The surface of Csm2 that this antibody covers is mostly helical, with hydrophobic patches set among charged side chains. The target, the CRISPR system Cms protein Csm2 from Syntrophobacterales, has this sequence: MSKQSVKGPLDEHVETFKKELRRLDELTADRLVEIARVVGEDLKVRDIKLNQIRRFLDGVRKVEADLSRRDADFSRVRDKIVLLQPKLAYAAGRHSELRKFAEILEAAVRSGAEKEENFWKLLRFIEGVIAYHRFYGGKES

The starting binder is an antibody Fv: VH: EVQLVQSGAEVKKPGESLKISCKASGYSFSDYAIGWVRQMPGKGLEWMGIIDLYLSLIRYSPSFQGQVTISADKSISTAYLQWSSLKASDTAMYYCARGRRFKFDFDYWGQGTLVTVSS VL: DIQMTQSPSSLSASVGDRVTITCQASQDFIGRFNWYQQKPGKAPKLLIYDASNLETGVPSRFSGSGSGTDFTLTISSLQPEDIATYYCQQDDWGLEWTFGQGTKVEIK

A model of the two together, with the target as the first chain:
């Protein structure tokens, strides 16, 4: 109960990154990748395992699969993107060290639900977070 | 139309260096990754590594770490696979491939580059 | 460090037969699971993506199923043009590709 959160590189950037990720279509590739690197490092510093966010990651994969179909219609998939938010809240409820990550990703998910272009940038961002988490020595389980 | 065109077949001796290429066209090269796959004669597919041009990361399969160098030149949309000192056991077919990332994004493979290393 | 183990290594079947190929991952993974077809002398070709989705242009006689660590490719009625080697593959968010050892399919 009285245990303090581990300090990490995300601590000083949460509000700035939320603002930037809320507008994925305005975000440059270089900036998106830099934010992903910082988030991936923070997950490693907090000893987060990718398995702890599995429900969220599985949800992202399902949306990607649906949008990759020839007959895909973004308006019919949008609700599935919005439903990624409860999966983030669930993870953060079980693992308090995920709270800052969940705030960051909630902003990105809201932007990703606005239009198809933003979803693909959300996917790029999540891929980057996973890649840098692994790059910094993060573990799946 | 997406295409990956690889450099031509190579016949080399052990100890020689080699750099083979994979030129991409028909898409935004910097938005994707290029993987390299080895297929020894009569054998299966082996992933060697990947260069992700969007994330600016290179990853190698543990079996190939330190054995080859993967690189790219974004200005000419070309990825490379390079050996500093070939061995006879490097005799194989080498493929480059682009992974799926976007809606209607198909997995695309180069035609292969046959590398023969013999004395 | 995920290993993909296919069964069987090879098979012979008659035209019209149902063919089943299995693939087992050494551990659960976060990523996509795919099947590739490689005809003799040709580059591999994506057949099934995300375990069960047919790639564009793939005949409906091909199907994929499975989740977790156990996956299956089925050809409901084998055709002569299906002579090939089939590979399962794990695609770790586009960052890592791990192939099974392959299953060679021949006609009796």
């Amino acid at each position: 109960m009285s245990k303090q959160s581990v300090k990490g590189p995300l601590d000083e950037h949460v509000e700035t990154f939320k603002k930037e990720l809320r507008r994925l279509d305005e975000l440059t590739a270089d900036r998106l990748v830099e934010i992903a690197r910082v988030v991936g490092e923070d997950l490693k510093v907090r000893d987060i395992k990718l398995n702890q966010i599995r429900r969220f990651l599985d949800g992202v994969r399902k949306v990607e699969a649906d949008l990759s179909r020839r007959d895909a219609d973004f308006s019919r998939v949008r609700d599935k993107i919005v439903l990624l938010q409860p999966k983030l809240a669930y993870a953060a409820g079980r693992h308090s060290e995920l709270r800052k990550f969940a705030e960051i990703l909630e902003a990105a998910v809201r932007s990703g639900a606005e239009k198809e272009e933003n979803f693909w940038k959300l996917l790029r961002f999540i891929e980057g977070v996973i890649a840098y988490h692994r790059f910094y020595g993060g573990k799946e389980s | 139309e997406v295409q990956l065109v690889q450099s031509g077949a190579e016949v080399k001796k052990p100890g020689e260096s080699l750099k083979i290429s994979c030129k991409a066209s028909g898409y935004s090269f910097s938005d994707y990754a290029i993987g390299w796959v080895r297929q020894m004669p009569g054998k299966g597919l082996e992933w060697m590594g990947i260069i992700d041009l969007y994330l600016s990361l290179i990853r190698y399969s543990p079996s190939f770490q330190g054995q080859v160098t993967i690189s790219a030149d974004k200005s000419i949309s070309t990825a490379y696979l390079q050996w500093s000192s070939l061995k006879a056991s490097d005799t194989a077919m080498y493929y480059c491939a682009r992974g799926r990332r976007f809606k209607f994004d198909f997995d695309y493979w180069g035609q292969g580059t046959l590398v023969t290393v013999s004395s | 460090d995920i290993q993909m183990t296919q069964s069987p290594s090879s098979l012979s079947a008659s035209v019209g037969d149902r063919v089943t190929i299995t693939c087992q991952a050494s551990q659960d993974f976060i990523g996509r699971f795919n099947w590739y077809q490689q005809k003799p002398g040709k580059a591999p070709k994506l057949l099934i993506y995300d375990a069960s989705n047919l790639e564009t242009g793939v005949p409906s006689r091909f199907s994929g199923s499975g989740s977790g660590t156990d996956f299956t490719l089925t050809i409901s009625s084998l055709q002569p043009e299906d002579i090939a080697t089939y590979y399962c593959q794990q695609d770790d968010w586009g960052l890592e590709w791990t192939f099974g050892q392959g299953t060679k399919v021949e006609i009796k």

All structures and effects on binding here are computational judgments from predicted complexes, not measurements. H: and L: mark the binder's heavy and light chains, each numbered sequentially, and target residues have no prefix. Each variant is built on and compared with the template, the best design so far.

What does L:Trp93Val do in CDR-L3?

Result: Predicted affinity falls sharply, and the template stays. The tryptophan lies against Leu57, Val60, Arg61, Ile126, Glu127 and Ile130, whereas the valine variant cannot be placed reliably. Valine is probably too small to span this largely hydrophobic patch.

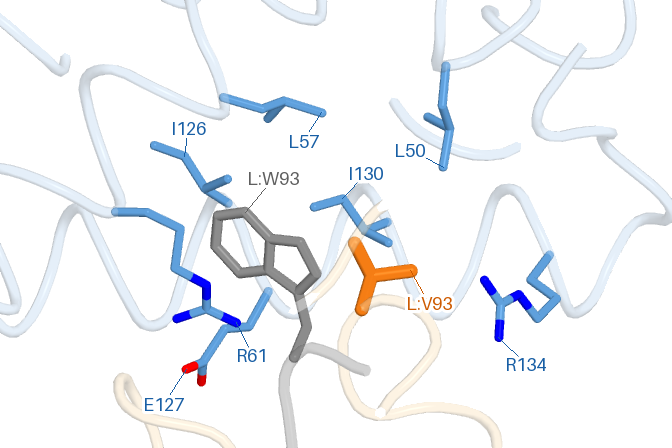
L:Trp93Val overlaid on the template's pose near Leu57, Ile126 and Ile130, with the old side chain gray, the new one orange and target residues blue. Dashes in these pictures mark polar contacts in a single prediction; the description keeps to bonds found in a majority of the models.

How does H:Tyr54Phe + L:Asp91Ser fare?

Result: It ranks better and becomes the template. In CDR-H2, phenylalanine keeps the tyrosine's contacts with Ala29, Val33 and Arg124, though not Leu32. L:Asp91 only grazes Arg61, and serine has no consistent partner. Elsewhere, H:Lys103 gains a salt bridge to Glu64. Dropping a hydroxyl may suit the nonpolar site, but neither swap is tested alone.

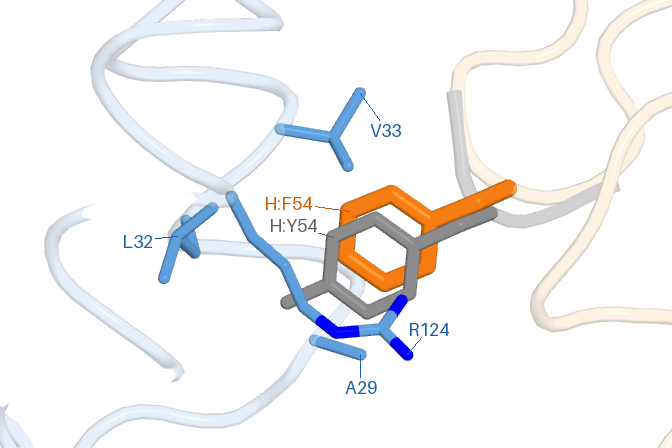
H:Tyr54Phe beside Ala29, Leu32, Val33 and Arg124.

What happens with H:Phe104Arg + L:Ile30Pro + L:Leu95Met?

Result: The variant underperforms badly in silico and is dropped. In CDR-H3, position 104 trades packing on Glu127 for a potentially repulsive place near Arg61. In CDR-L1, proline gives up isoleucine's contact with Arg54 and makes a backbone hydrogen bond to Arg61. Methionine keeps leucine's contact with Ala131 but loses Arg134. Charge repulsion or a stiffened loop could be responsible.

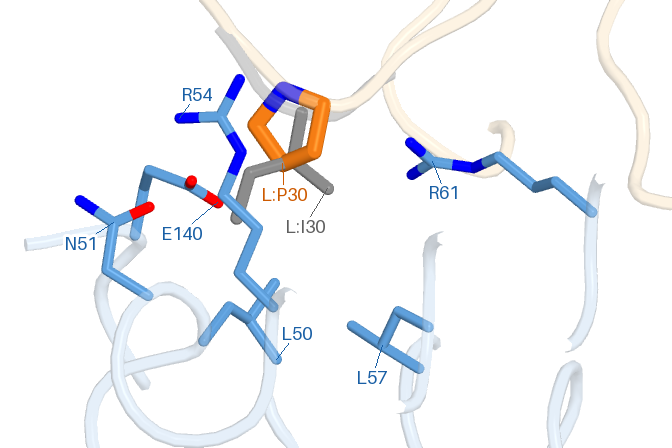
L:Ile30Pro with Arg54, Leu57 and Arg61.

And if the combination is H:Phe102Leu + H:Phe104Arg + L:Arg32Tyr?

Result: Predicted affinity rises, and all three swaps carry forward. This time H:Arg104 forms salt bridges with Glu64 and Glu127. L:Tyr32 rests on Arg61 as the arginine did, without the like charge. H:Leu102 keeps Leu123 and reaches Trp120, leaving Val60, Arg61 and Glu64. Better charge matching is a plausible cause, and the same arginine swap evidently finds different partners in different company.

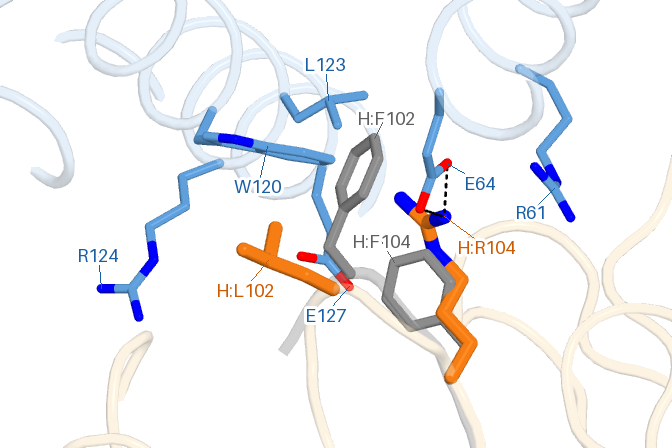
H:Phe102Leu and H:Phe104Arg near Glu64, Trp120, Leu123 and Glu127, with the old binder overlaid on the new pose.

Does H:Arg101Met + L:Tyr32Val + L:Asp92Glu + L:Trp93Ile help or hurt?

Result: It is expected to hurt considerably, so the template stands. Methionine packs against Arg124, removing a like-charge pairing but also a salt bridge to Glu127. Valine still touches Arg61, and the acid at L:92 switches from Arg54 to Arg134. Isoleucine adds a backbone hydrogen bond to Arg134 but loses tryptophan's hold on Leu57, Val60, Leu123 and Ile126. Given the earlier L:Trp93Val result, that loss is the leading suspect.

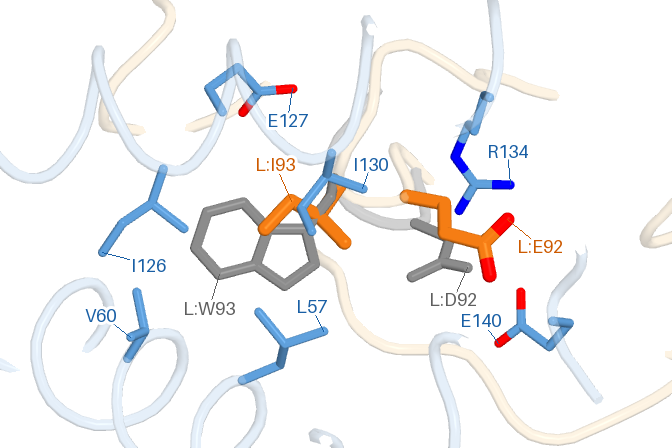
L:Trp93Ile and L:Asp92Glu among Leu57, Val60, Ile126, Ile130 and Arg134.

Where does H:Phe54Asp + L:Asp50Trp lead?

Result: It ranks far worse and is discarded. In the template, H:Phe54 sits against Ala29, Val33 and Arg124, while L:Asp50 in CDR-L2 pairs with Arg61. The variant has no dependable pose. Putting a charge on a nonpolar patch and removing a salt bridge could each be costly.

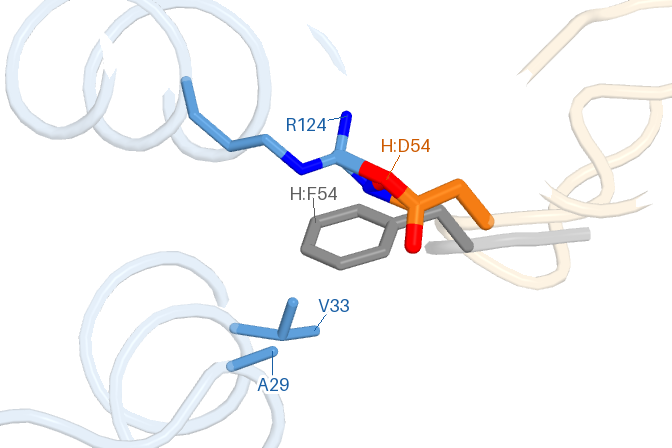
H:Phe54Asp with Ala29, Val33 and Arg124.

What about L:Phe29Leu alone, in CDR-L1?

Result: Predicted affinity drops steeply, leaving the template in place. The phenylalanine has no stable target contact, yet with leucine the binding mode becomes uncertain. The contacts do not explain this, though the ring might support the loop's shape.

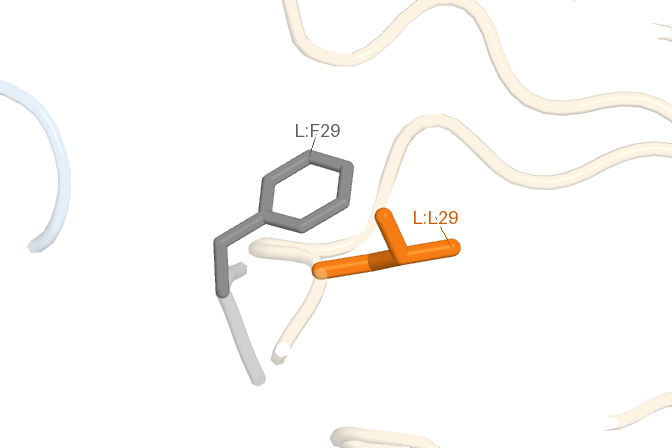
L:Phe29Leu overlaid on the template's pose, with no target residue close enough to draw.

How does the target take to L:Ile30Leu + L:Leu95Lys?

Result: The pair heavily underperforms in silico and is not kept. Position 30 moves from Arg61 and Lys62 to Arg54 and Leu57. Lysine exchanges packing on Ile130 and Arg134 for a salt bridge to Glu140 and a backbone hydrogen bond to Arg134. L:Trp93 also loses Val60. The new polar links may not repay the disturbed packing.

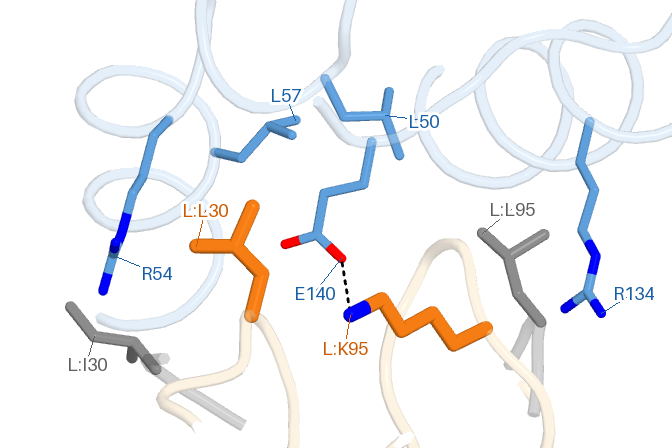
L:Ile30Leu and L:Leu95Lys near Arg54, Leu57, Arg134 and Glu140, with the old binder overlaid on the new pose.

What follows from H:Leu55Gln in CDR-H2?

Result: This swap is expected to hurt and is set aside. Glutamine retains the Gly128 contact and the backbone hydrogen bond to Tyr132, and adds a hydrogen bond to the backbone of Arg124. It loses Val33, however, suggesting that hydrophobic packing is worth more here.

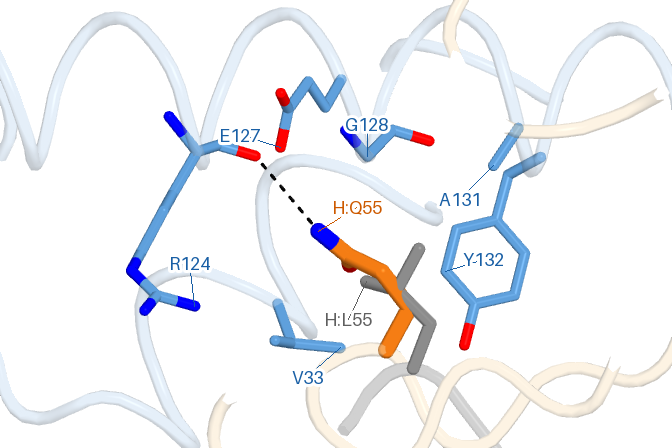
H:Leu55Gln among Val33, Arg124, Gly128 and Tyr132.

What is the effect of L:Ile30Ser + L:Asp50Glu?

Result: Predicted affinity falls a long way, and the template remains. Isoleucine's packing on Arg61 and Lys62 and aspartate's salt bridge to Arg61 give way to an unreliable pose. Serine offers little nonpolar surface, and glutamate has a longer reach despite its identical charge, so either might unsettle this region.

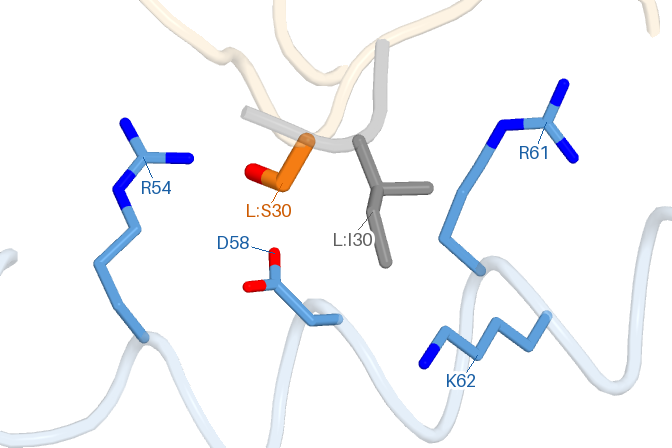
L:Ile30Ser overlaid on the template's pose near Arg61 and Lys62.

How does H:Arg104His + L:Gly31Asp compare?

Result: It ranks much worse and goes no further. Histidine packs against Glu127 and hydrogen-bonds to it, but arginine's salt bridges to Glu64 and Glu127 are gone. Where glycine merely brushes Arg61, aspartate pairs with Arg54 at the price of approaching Asp58. Both swaps may worsen the charge balance.

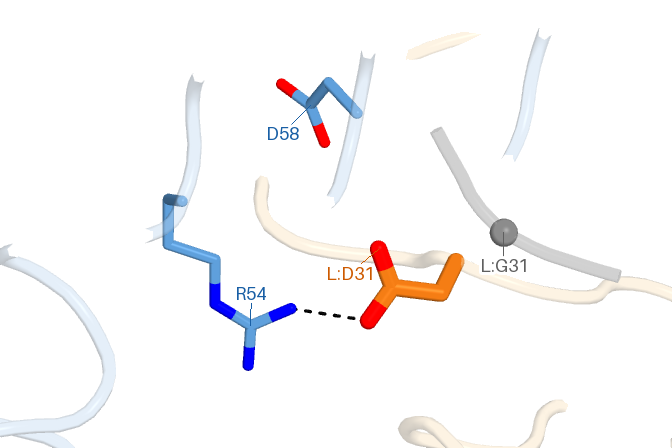
L:Gly31Asp with Arg54 and Asp58.

What comes of H:Arg101His + H:Leu102Phe + L:Gly31Trp + L:Leu95Gln?

Result: The variant outperforms the template in silico and replaces it. Histidine holds Glu127 through a hydrogen bond instead of a salt bridge, without arginine's like charge beside Arg124. The restored H:Phe102 adds Glu64 and Arg124 to its Trp120 and Leu123 contacts. L:Trp31 makes a backbone hydrogen bond to Arg61, and L:Gln95 rests on Ala131 instead of Ile130 and Arg134. Broader packing and less repulsion may both contribute, but no swap is isolated.

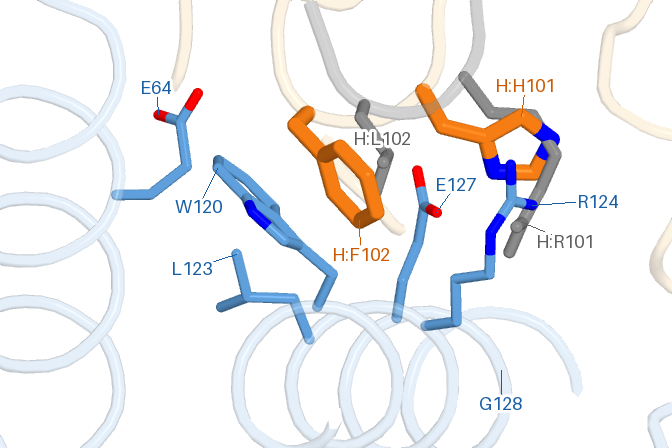
H:Leu102Phe and H:Arg101His beside Trp120, Leu123, Arg124 and Glu127.

Where does H:Phe54Tyr + H:Phe102Tyr + H:Lys103Leu + L:Trp31Gly land?

Result: Predicted affinity falls markedly, so none of these carries forward. H:Tyr54 loses Leu32, while H:Tyr102 keeps its packing and adds a hydrogen bond to Arg124. Leucine forfeits lysine's salt bridge to Glu64 and hydrogen bond to Ser68, and glycine loses the backbone bond to Arg61. Those lost links seem likelier causes than the added hydroxyls.

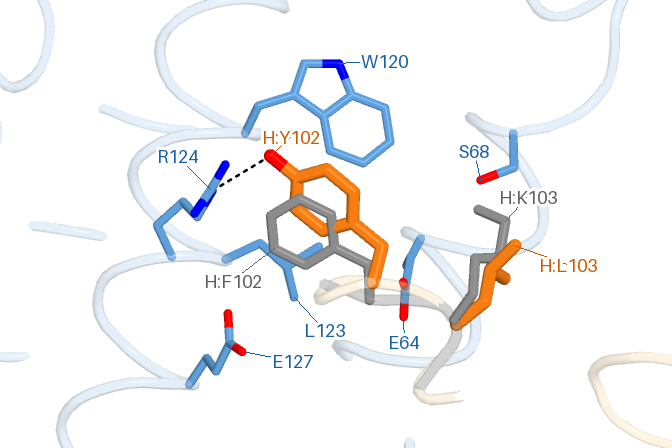
H:Phe102Tyr and H:Lys103Leu near Glu64, Ser68, Trp120 and Arg124.

What does L:Phe29Trp do on its own?

Result: It ranks better and becomes the template. Phenylalanine by now touches just Glu140. Tryptophan extends this to Leu50, Asn51, Arg54 and Leu57 and hydrogen-bonds to Asp58, although H:Phe54 loses Leu32. A larger ring with a hydrogen-bond donor appears to suit this mixed surface, consistent with leucine's poor showing.

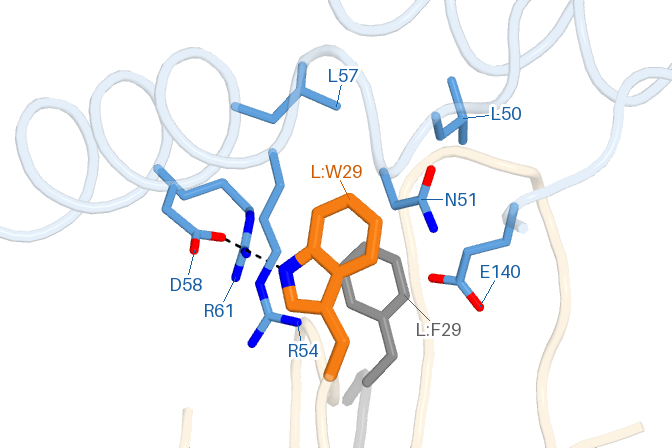
L:Phe29Trp among Leu50, Asn51, Arg54, Leu57, Asp58 and Glu140.

That variant is the best overall, ranking far above the start with a confidently predicted interface. It carries H:Tyr54Phe + H:Arg101His + H:Phe104Arg + L:Phe29Trp + L:Gly31Trp + L:Arg32Tyr + L:Asp91Ser + L:Leu95Gln.

Its sequence is: VH: EVQLVQSGAEVKKPGESLKISCKASGYSFSDYAIGWVRQMPGKGLEWMGIIDLFLSLIRYSPSFQGQVTISADKSISTAYLQWSSLKASDTAMYYCARGRHFKRDFDYWGQGTLVTVSS VL: DIQMTQSPSSLSASVGDRVTITCQASQDWIWYFNWYQQKPGKAPKLLIYDASNLETGVPSRFSGSGSGTDFTLTISSLQPEDIATYYCQQSDWGQEWTFGQGTKVEIK

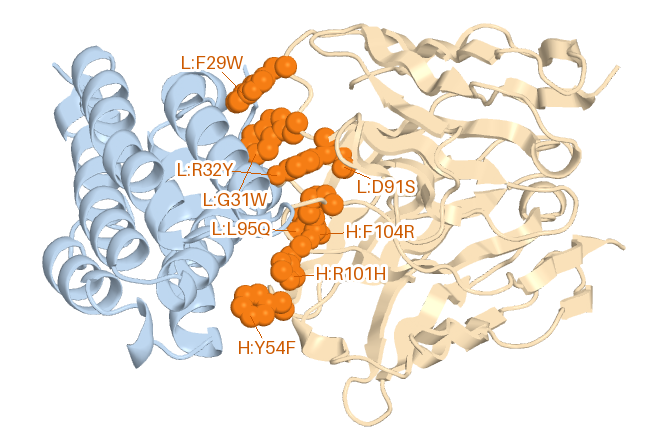
The whole final complex, with the target pale blue, the binder pale orange and side chains that differ from the start as orange spheres.

For this target, the predictions favor large aromatics on the hydrophobic patches. Single swaps best support tryptophan at L:93, over Val60, Ile126 and Ile130, and at L:29, over Leu50 and Leu57, along with nonpolar leucine at H:55 against Val33. Combined swaps also point to H:Phe54 on Ala29 and Val33, H:Phe102 on Trp120 and Leu123, and L:Trp31 and L:Tyr32 on Arg61.

Around these, the best design matches charges: H:Lys103 and H:Arg104 meet Glu64 and Glu127, while L:Asp28 meets Arg54, and L:Asp92 and L:Glu96 meet Arg134. The predictions argue against shrinking L:29 or L:93 and against trading H:Leu55 for a polar residue. More tentatively, they discourage positive charge beside Arg61, removing the CDR-H3 salt bridges to Glu64 and Glu127 made by H:103 and H:104, and altering L:Ile30 or L:Asp50, which change only in poorly ranked combinations.